Substitutions in a minibinder against a DUF2384 domain-containing protein

The site on this target, a DUF2384 domain-containing protein from Actinomycetes, mixed exposed hydrophobic side chains with charged ones across helices and loops. Covering such a surface sheds water, which suits nonpolar groups but is costly for any charge or backbone group left without a partner. The starting binder was an 88-residue protein of four helices. All structures and outcomes here came from model predictions, and none was measured in an experiment.

Target sequence: MGLRQAMTVLTQQWEDIVSRLPDDERAELTGLARELAAQSDPETAAEIAEEIADLLRSHLPVDHPFRQALREGGDRWASTAQTDFWPQLSETLWARLIDLQPTPEQIAAQIIERLLAAPALDAEQVRAQGIDPADSDLIRLNRADGTPQWPAFQFSDAGAHLDVIREVNRILDAADDPFGVADWWLGENGWLGGVPARLLGDIEAEELIAAARADVAEV

Starting binder: MKSEKELRKELRWQISSFGLSRKSSRLLERILEEGLEIADGARDPEEYERAVEALEAFVRIAYSIYKEGRFDSSSLRELREFLFRRLR

Modelled complex:
Amino acid sequence: MGLRQAMTVLTQQWEDIVSRLPDDERAELTGLARELAAQSDPETAAEIAEEIADLLRSHLPVDHPFRQALREGGDRWASTAQTDFWPQLSETLWARLIDLQPTPEQIAAQIIERLLAAPALDAEQVRAQGIDPADSDLIRLNRADGTPQWPAFQFSDAGAHLDVIREVNRILDAADDPFGVADWWLGENGWLGGVPARLLGDIEAEELIAAARADVAEV
Amino acid sequence: MKSEKELRKELRWQISSFGLSRKSSRLLERILEEGLEIADGARDPEEYERAVEALEAFVRIAYSIYKEGRFDSSSLRELREFLFRRLR
């Protein structure tokens, strides 16, 4: 009873409870909530709920409704089987976990904003390098207002890496998917053991090309 | 309403952009592709819209796990259960 009532309070006050937790404990709570929501076995669900209660007890004031619910539960109701409590809690927990997350469109916008914030050249600066801004083998990122920019890593070391950059960009199809290809260059790459853009000049061109071909082939 | 082709392209790109290990990204993409196949088999627009909502929610939860730094085999199992329960 107390535990079930406390879980109900958790779903009703999710944002408040989450806002009170340090980052590590917030991640632990959300992980336990996902694990609980994924259970079909009531005994296992109750065990995970106890773990959540232990976590929250140390981070919420004694007068918080969650902690009050834990104490006030005489468990006469728990001796009566309520077969749909845990499934209904599961549905509510998933809704809470989803509602606090950015939408797919917002996630994409955050990724795009991050990529556009990376060092970049404008068209005049690209021309000053002796390079045609219309080159379809170079990554060109359009800002929301339509203004183009070219990620600066492509021109590092006075353009010494352009041949391998063009080859990788052709393999990954930067003309069709410029943001996806920019993300490939600027993110960690487990095959290469580092960020591809930072590895230019440090590893063989063949290794970069092989990584790009492996990425495309695994579709 | 997005076509299955547009949805596939957008959601796959979002997952690949999370900065996960190659292995984790491919496992997520496999789950996504299985879900997209079910959505493609939808009998009417309402069934398709529900499937799209489930797939988008799947990506939102995956993004949450990525930001927490807790992506592991347990998280993948939970994501798979979430998605296929809602696609049923």

Each design was made from the running best and compared with it. Substituted positions always belong to the binder.

1. Binding was evaluated for E53A, which was predicted to hurt it. E53, in helix 3, had no steady contact with the target, yet the variant could not be placed reliably. The contacts did not explain the loss, and the starting design remained the running best.

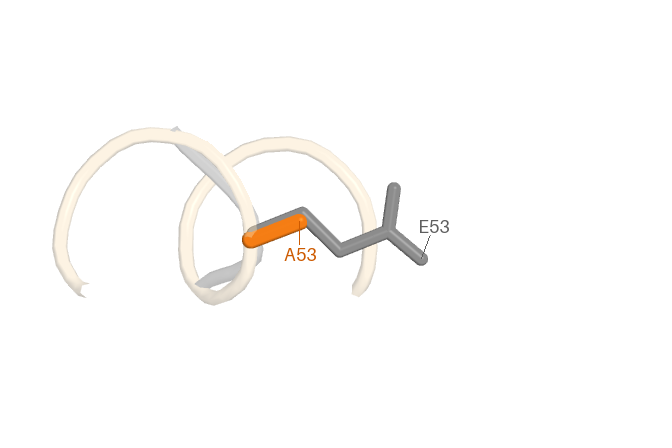
E53A laid onto the earlier pose, with no target residue close enough to draw; close-ups show old side chains in gray, new ones in orange and target residues in blue. These views use one predicted model apiece and draw its polar contacts as dashes; some don't hold up in repeat predictions, and the text doesn't count them.

2. The binder bearing E56V and E78N was predicted to stick to the target less well than the running best. Its position became uncertain. E56 had rested against target P104, near the like charge of E105, while E78 in helix 4 had formed a salt bridge with target R34. Losing that bridge may have outweighed any relief of repulsion.

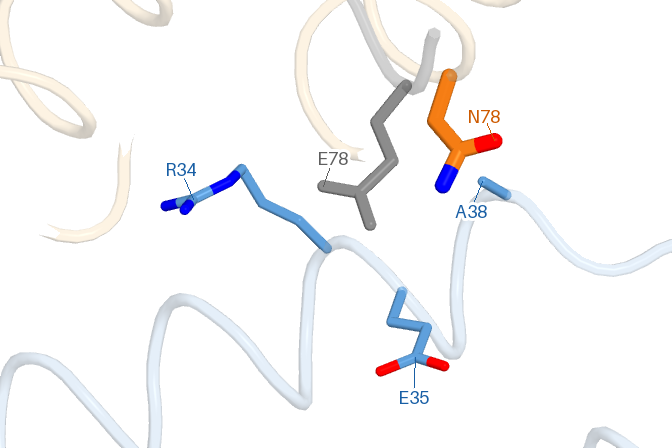
E78N laid onto the earlier pose, with target R34, E35 and A38.

3. The F18E, R26F and R60A variant was modelled as binding less tightly than the running best. F18 had grazed target I107, R26 had lain against target E218, and R60 had hydrogen-bonded to the target backbone at I98, Q101 and P102. No dependable arrangement emerged, and the loss could not be assigned to one substitution.

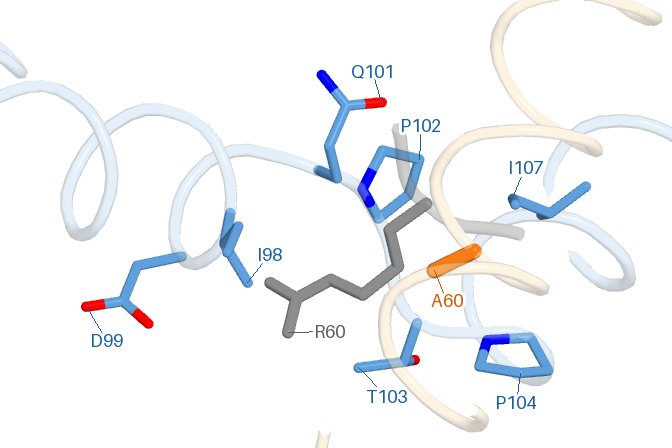
R60A with target I98, D99, Q101 to P104 and I107.

4. Together, R12K, R26E and E56V were predicted to reduce affinity. R12 had only brushed target V219, and the new contacts were unresolved. R26E replaced a positive charge beside target E218 with a potentially repulsive one. E56V had now appeared in two weaker designs, though never alone.

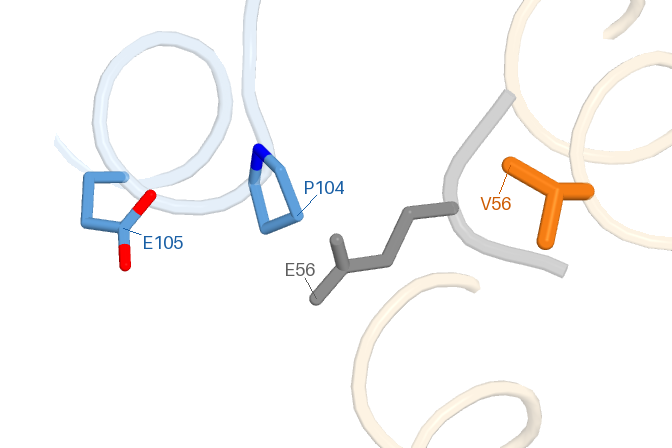
E56V with target P104 and E105.

5. With R22E and E68S, computed affinity decreased. Both residues had formed salt bridges, R22 with target E218 and E68 with target R34, and E68 had also hydrogen-bonded to target T30. Reversing one charge and removing the other plausibly explained why the variant found no settled position.

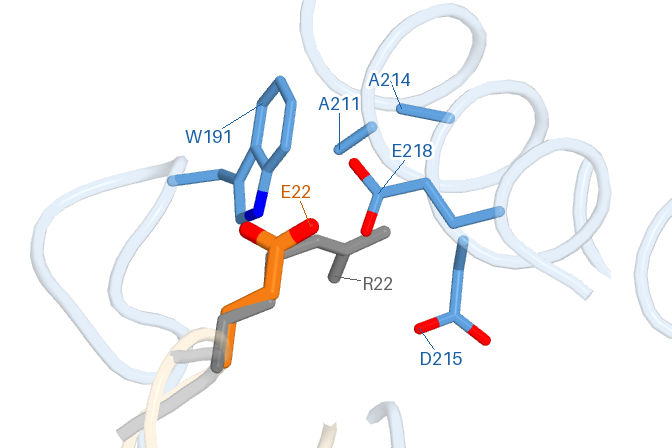
R22E laid onto the earlier pose, with target W191, A211, A214, D215 and E218.

6. Predicted binding improved with R60S alone. The arginine in helix 3 had stretched along target I98 and Q101 to P104. Serine kept only the hydrogen bond to the target's P102 backbone, and binder W13 lost contact with target I112. A small hydroxyl may have satisfied this loop without the cost of confining a long, charged side chain. This became the running best.

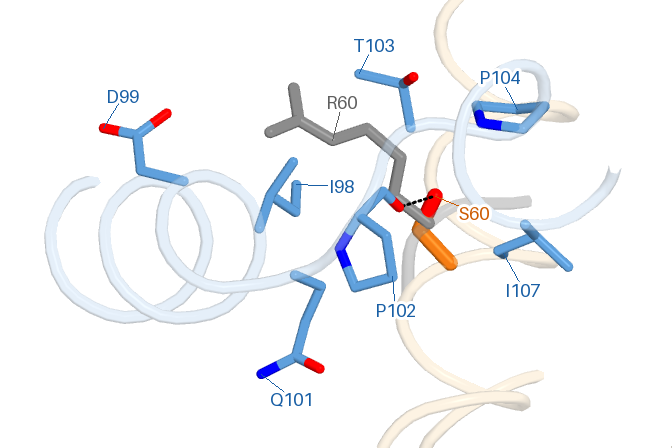
R60S with target I98, D99, Q101 to P104 and I107.

7. G19R with F84M neither helped nor hurt predicted binding. The loop glycine had made no steady contact, and the arginine lay against target R114, where repulsion may have offset the added contact. Position 84 stayed clear of the target, and the pair was not kept.

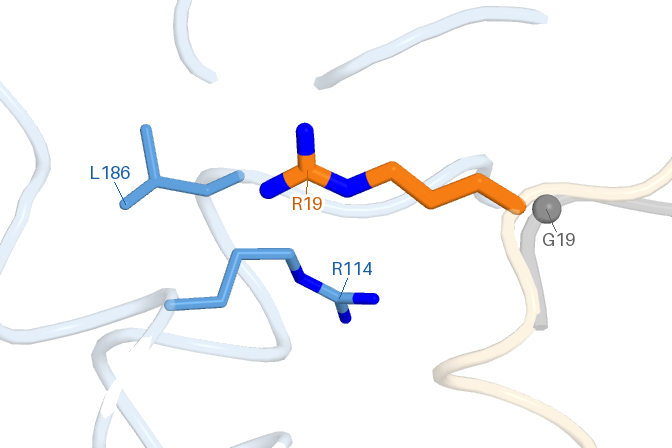
G19R with target R114 and L186.

8. The binder bearing E10L, W13F and R85K was expected to hold the target less well. W13 had contacted target A108, I111 and G180 and hydrogen-bonded to D183, a bond phenylalanine cannot donate. R85 had bonded to target S90 and the A37 backbone, while E10 had no steady partner. With the new placement uncertain, the cause stayed open.

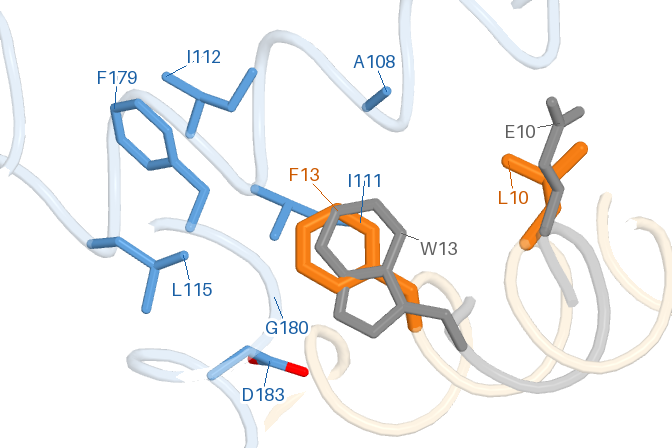
W13F and E10L with target A108, I111, I112, L115, F179, G180 and D183.

9. The complex with R12Y, E68Y and R70M was predicted to be far weaker. R12 had by then been paired with target E218, E68 with target R34 and T30, and R70 had leaned on target A27. The variant could not be positioned reliably, perhaps because tyrosines removed salt bridges at both ends of the site.

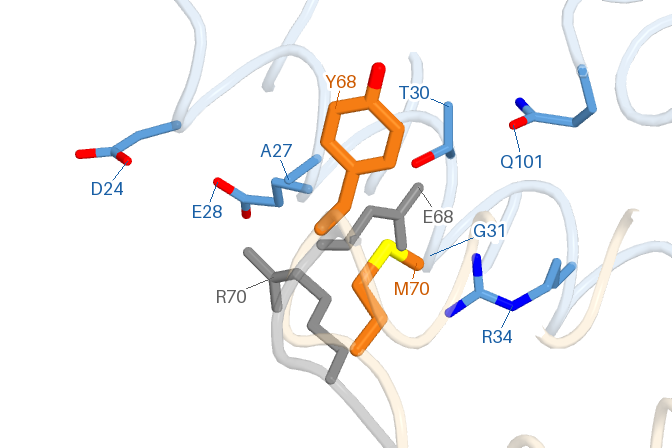
E68Y and R70M laid onto the earlier pose, with target D24, A27, E28, T30, G31, R34 and Q101.

10. K2H, S64T and F82Y together caused a large drop in modelled affinity. K2 had no steady contact, S64 had sat against target Q101, and F82 had covered target W94 and I98. The new geometry was unresolved. A hydroxyl on that hydrophobic patch, or a branched side chain beside Q101, may have fitted poorly.

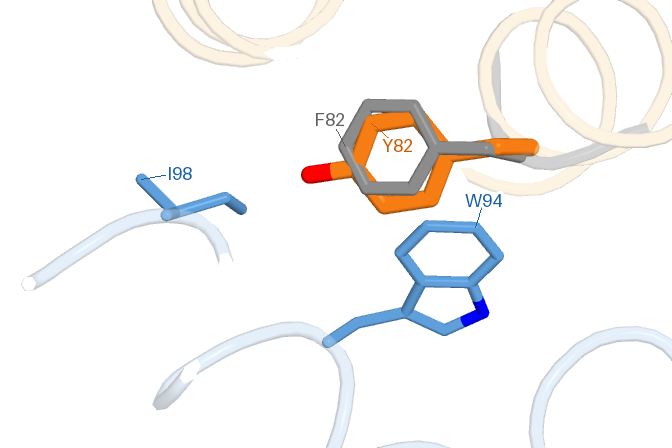
F82Y with target W94 and I98.

11. With S16K, G19R and R85K, predicted affinity increased. S16 had scarcely reached target D183, whereas K16 formed a salt bridge with target D215. R19 still lay near target R114, but now also paired with D183 and hydrogen-bonded to the L186 backbone. K85 gave up the arginine's hydrogen bonds. The new charge pairs were the likeliest benefit, though none was isolated, and all three substitutions were carried forward.

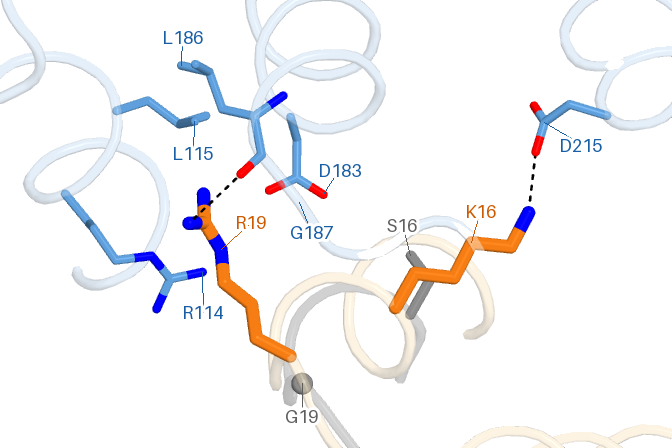
G19R and S16K with target R114, L115, D183, L186, G187 and D215.

12. Computed binding was impaired by E29L with A57G. Position 29 had no steady contact before or after. A57 had nestled against target I98, which glycine hardly reached, and binder S17 and R22 lost hydrogen bonds. Removing the methyl group may have both thinned the hydrophobic contact and loosened helix 3.

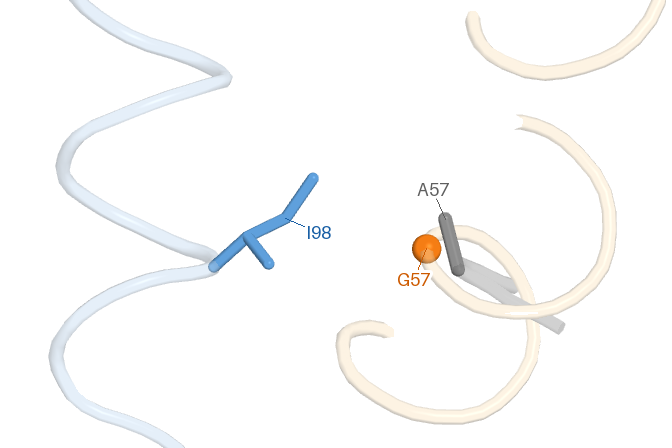
A57G with target I98.

13. W13F with R77E hurt predicted binding. The smaller ring kept target I111 and G180 but lost A108 and D183, and binder Y63 parted from target Q110. Position 77 made no steady contact in either form. Poorer coverage by the ring was a plausible cause, although the charge reversal could not be excluded.

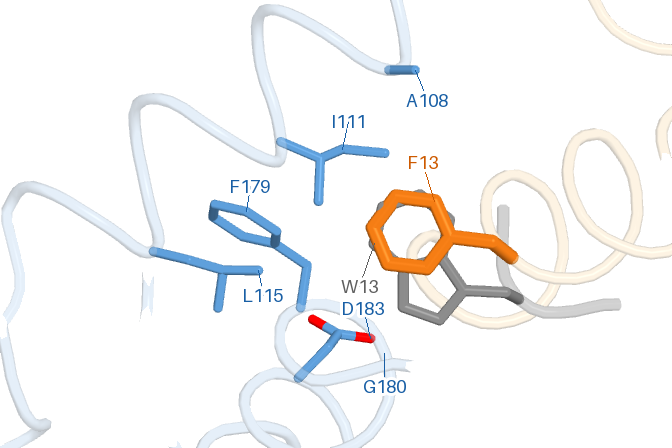
W13F with target A108, I111, L115, F179, G180 and D183.

14. The binder bearing Q14V and S25R was predicted to stick far better than the running best. Q14 had touched target P104, and valine reached I107 as well. Position 25 in helix 2, previously without a partner, gained a salt bridge to target D215. In helix 1, L11 met target P104 and W13 gained target F179 and a hydrogen bond to D177, while S17 lost its contacts. Better nonpolar fit and charge pairing could both have contributed, and both substitutions were kept.

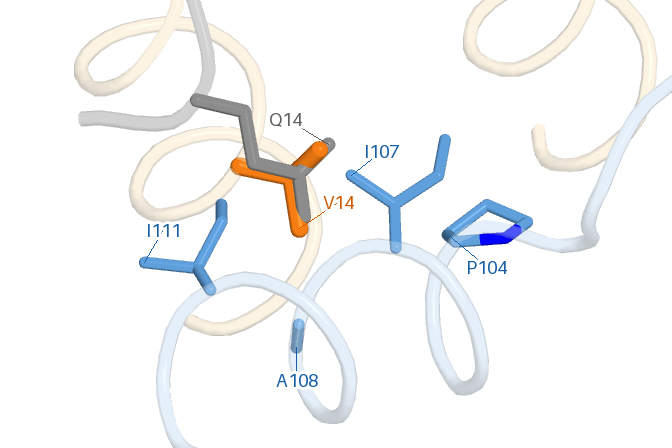
Q14V with target P104, I107, A108 and I111.

15. The L11Y and Y63V variant was modelled as binding far less tightly. Y11 still touched target P104, but V63 kept only I107 of the tyrosine's partners, losing target P102. Despite some new contacts elsewhere, binder R25 lost its bridge to target D215, and E68 left target A27 and T30. The changed side-chain sizes may have shifted the whole binder.

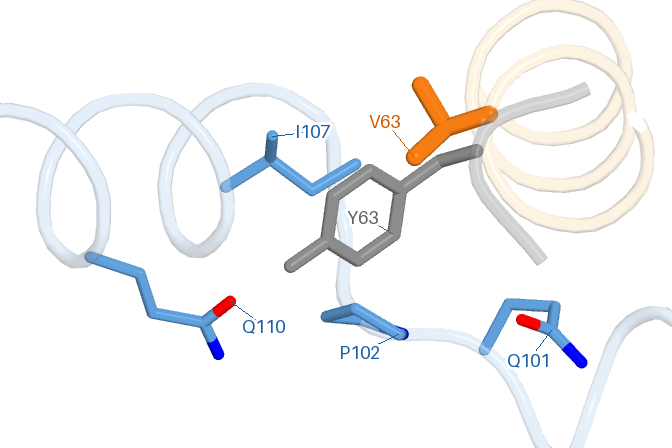
Y63V with target Q101, P102, I107 and Q110.

16. E29L alone was predicted to be affinity-neutral. Leucine gained a contact with target V219 and binder R22 met target W191, while K16 lost its bridge to target D215. It was not kept. The result pointed to A57G as the liability in design 12, although the background had since changed.

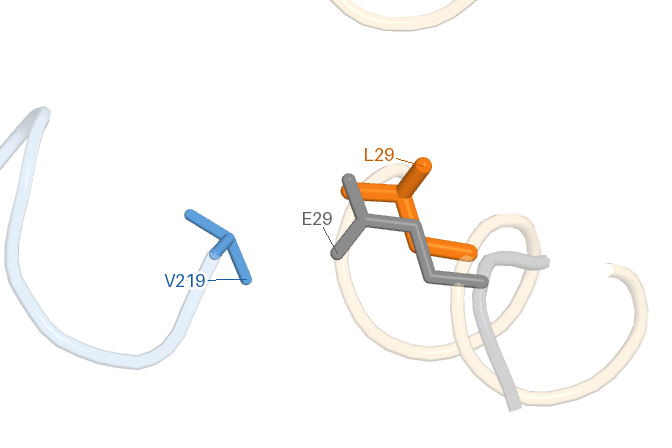
E29L with target V219.

17. With W13F, I61M and F82I, computed affinity was maintained. F13 lost the hydrogen bond to target D177 but kept the nonpolar contacts and added I112. M61 extended from target W94 and I98 to L97 and R34, while I82 kept W94 and traded I98 for A37 and A38. Broader packing may have balanced the loss of all binder E68's contacts. The running best stood.

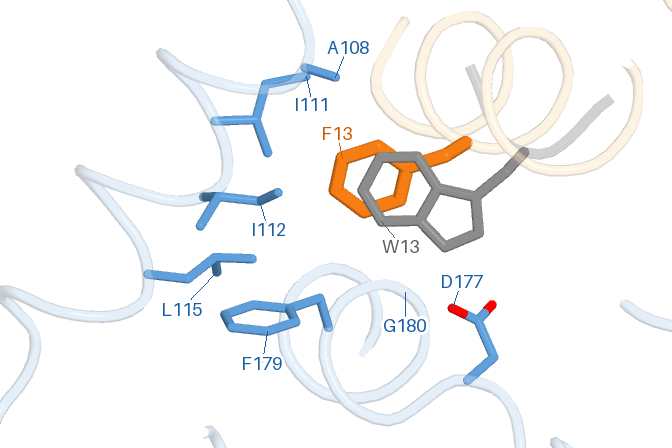
W13F with target A108, I111, I112, L115, D177, F179 and G180.

18. Predicted binding was impaired by L11S, I61M and I65L. M61 again added target L97, and L65 stayed against target R34. Serine gave up L11's contact with target P104, binder V14 lost that proline too, and E68 left target A27 and T30. Since I61M had appeared in a neutral design, uncovering P104 was a reasonable but unproven explanation.

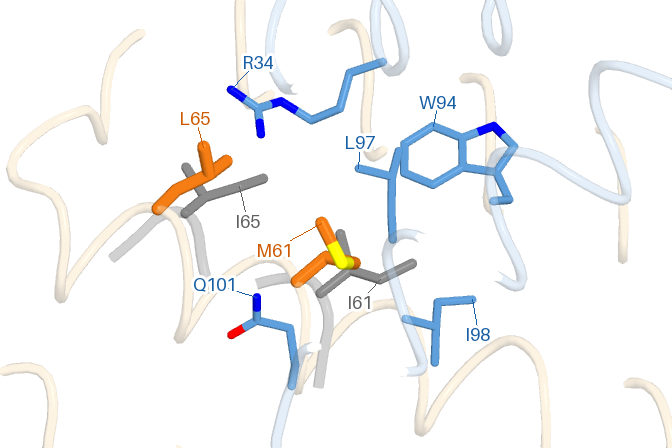
I61M and I65L with target R34, W94, L97, I98 and Q101.

The best design overall was design 14, carrying Q14V, S16K, G19R, S25R, R60S and R85K. Its interface was modelled with confidence, and its predicted binding was far better than that of the start.

Final binder: MKSEKELRKELRWVIKSFRLSRKSRRLLERILEEGLEIADGARDPEEYERAVEALEAFVSIAYSIYKEGRFDSSSLRELREFLFKRLR

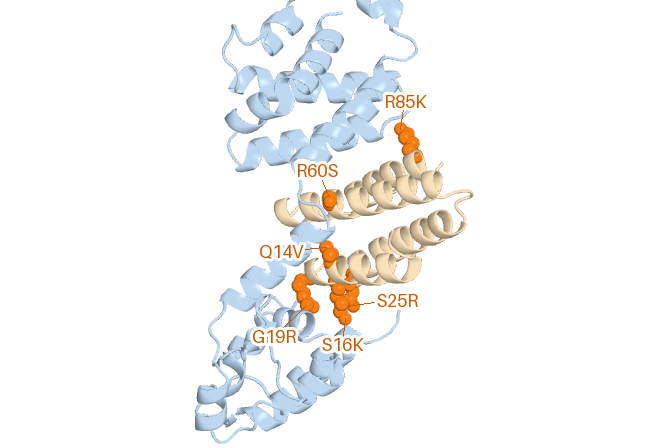
The whole final complex, with the target in pale blue, the binder in pale orange and side chains that differ from the start as orange spheres.

The predictions favored nonpolar cover for target P104 and I107, supplied by binder L11, V14 and Y63, and for target W94 and I98, supplied by A57, I61 and F82. Position 13 suited an aromatic ring over target A108, I111, F179 and G180. Tryptophan was the safer choice, as phenylalanine was tolerated in only one combination. At position 60, a small serine bonded to the target's P102 backbone was preferred to arginine, the only gain traced to a single substitution.

Around this core, the predictions favored complementary charge. Binder K16, R19 and R25 all paired with target D215, R19 also with D183, and binder E68 and E78 with target R34. Individual bridges could be lost in neutral designs, so not every one appeared essential. The changes to avoid, all inferred from combined substitutions, were acidic residues facing target E218, glycine at 57, polar groups on the hydrophobic patches, and small side chains at 11 or 63. E53 also appeared worth keeping, although it had no steady target contact.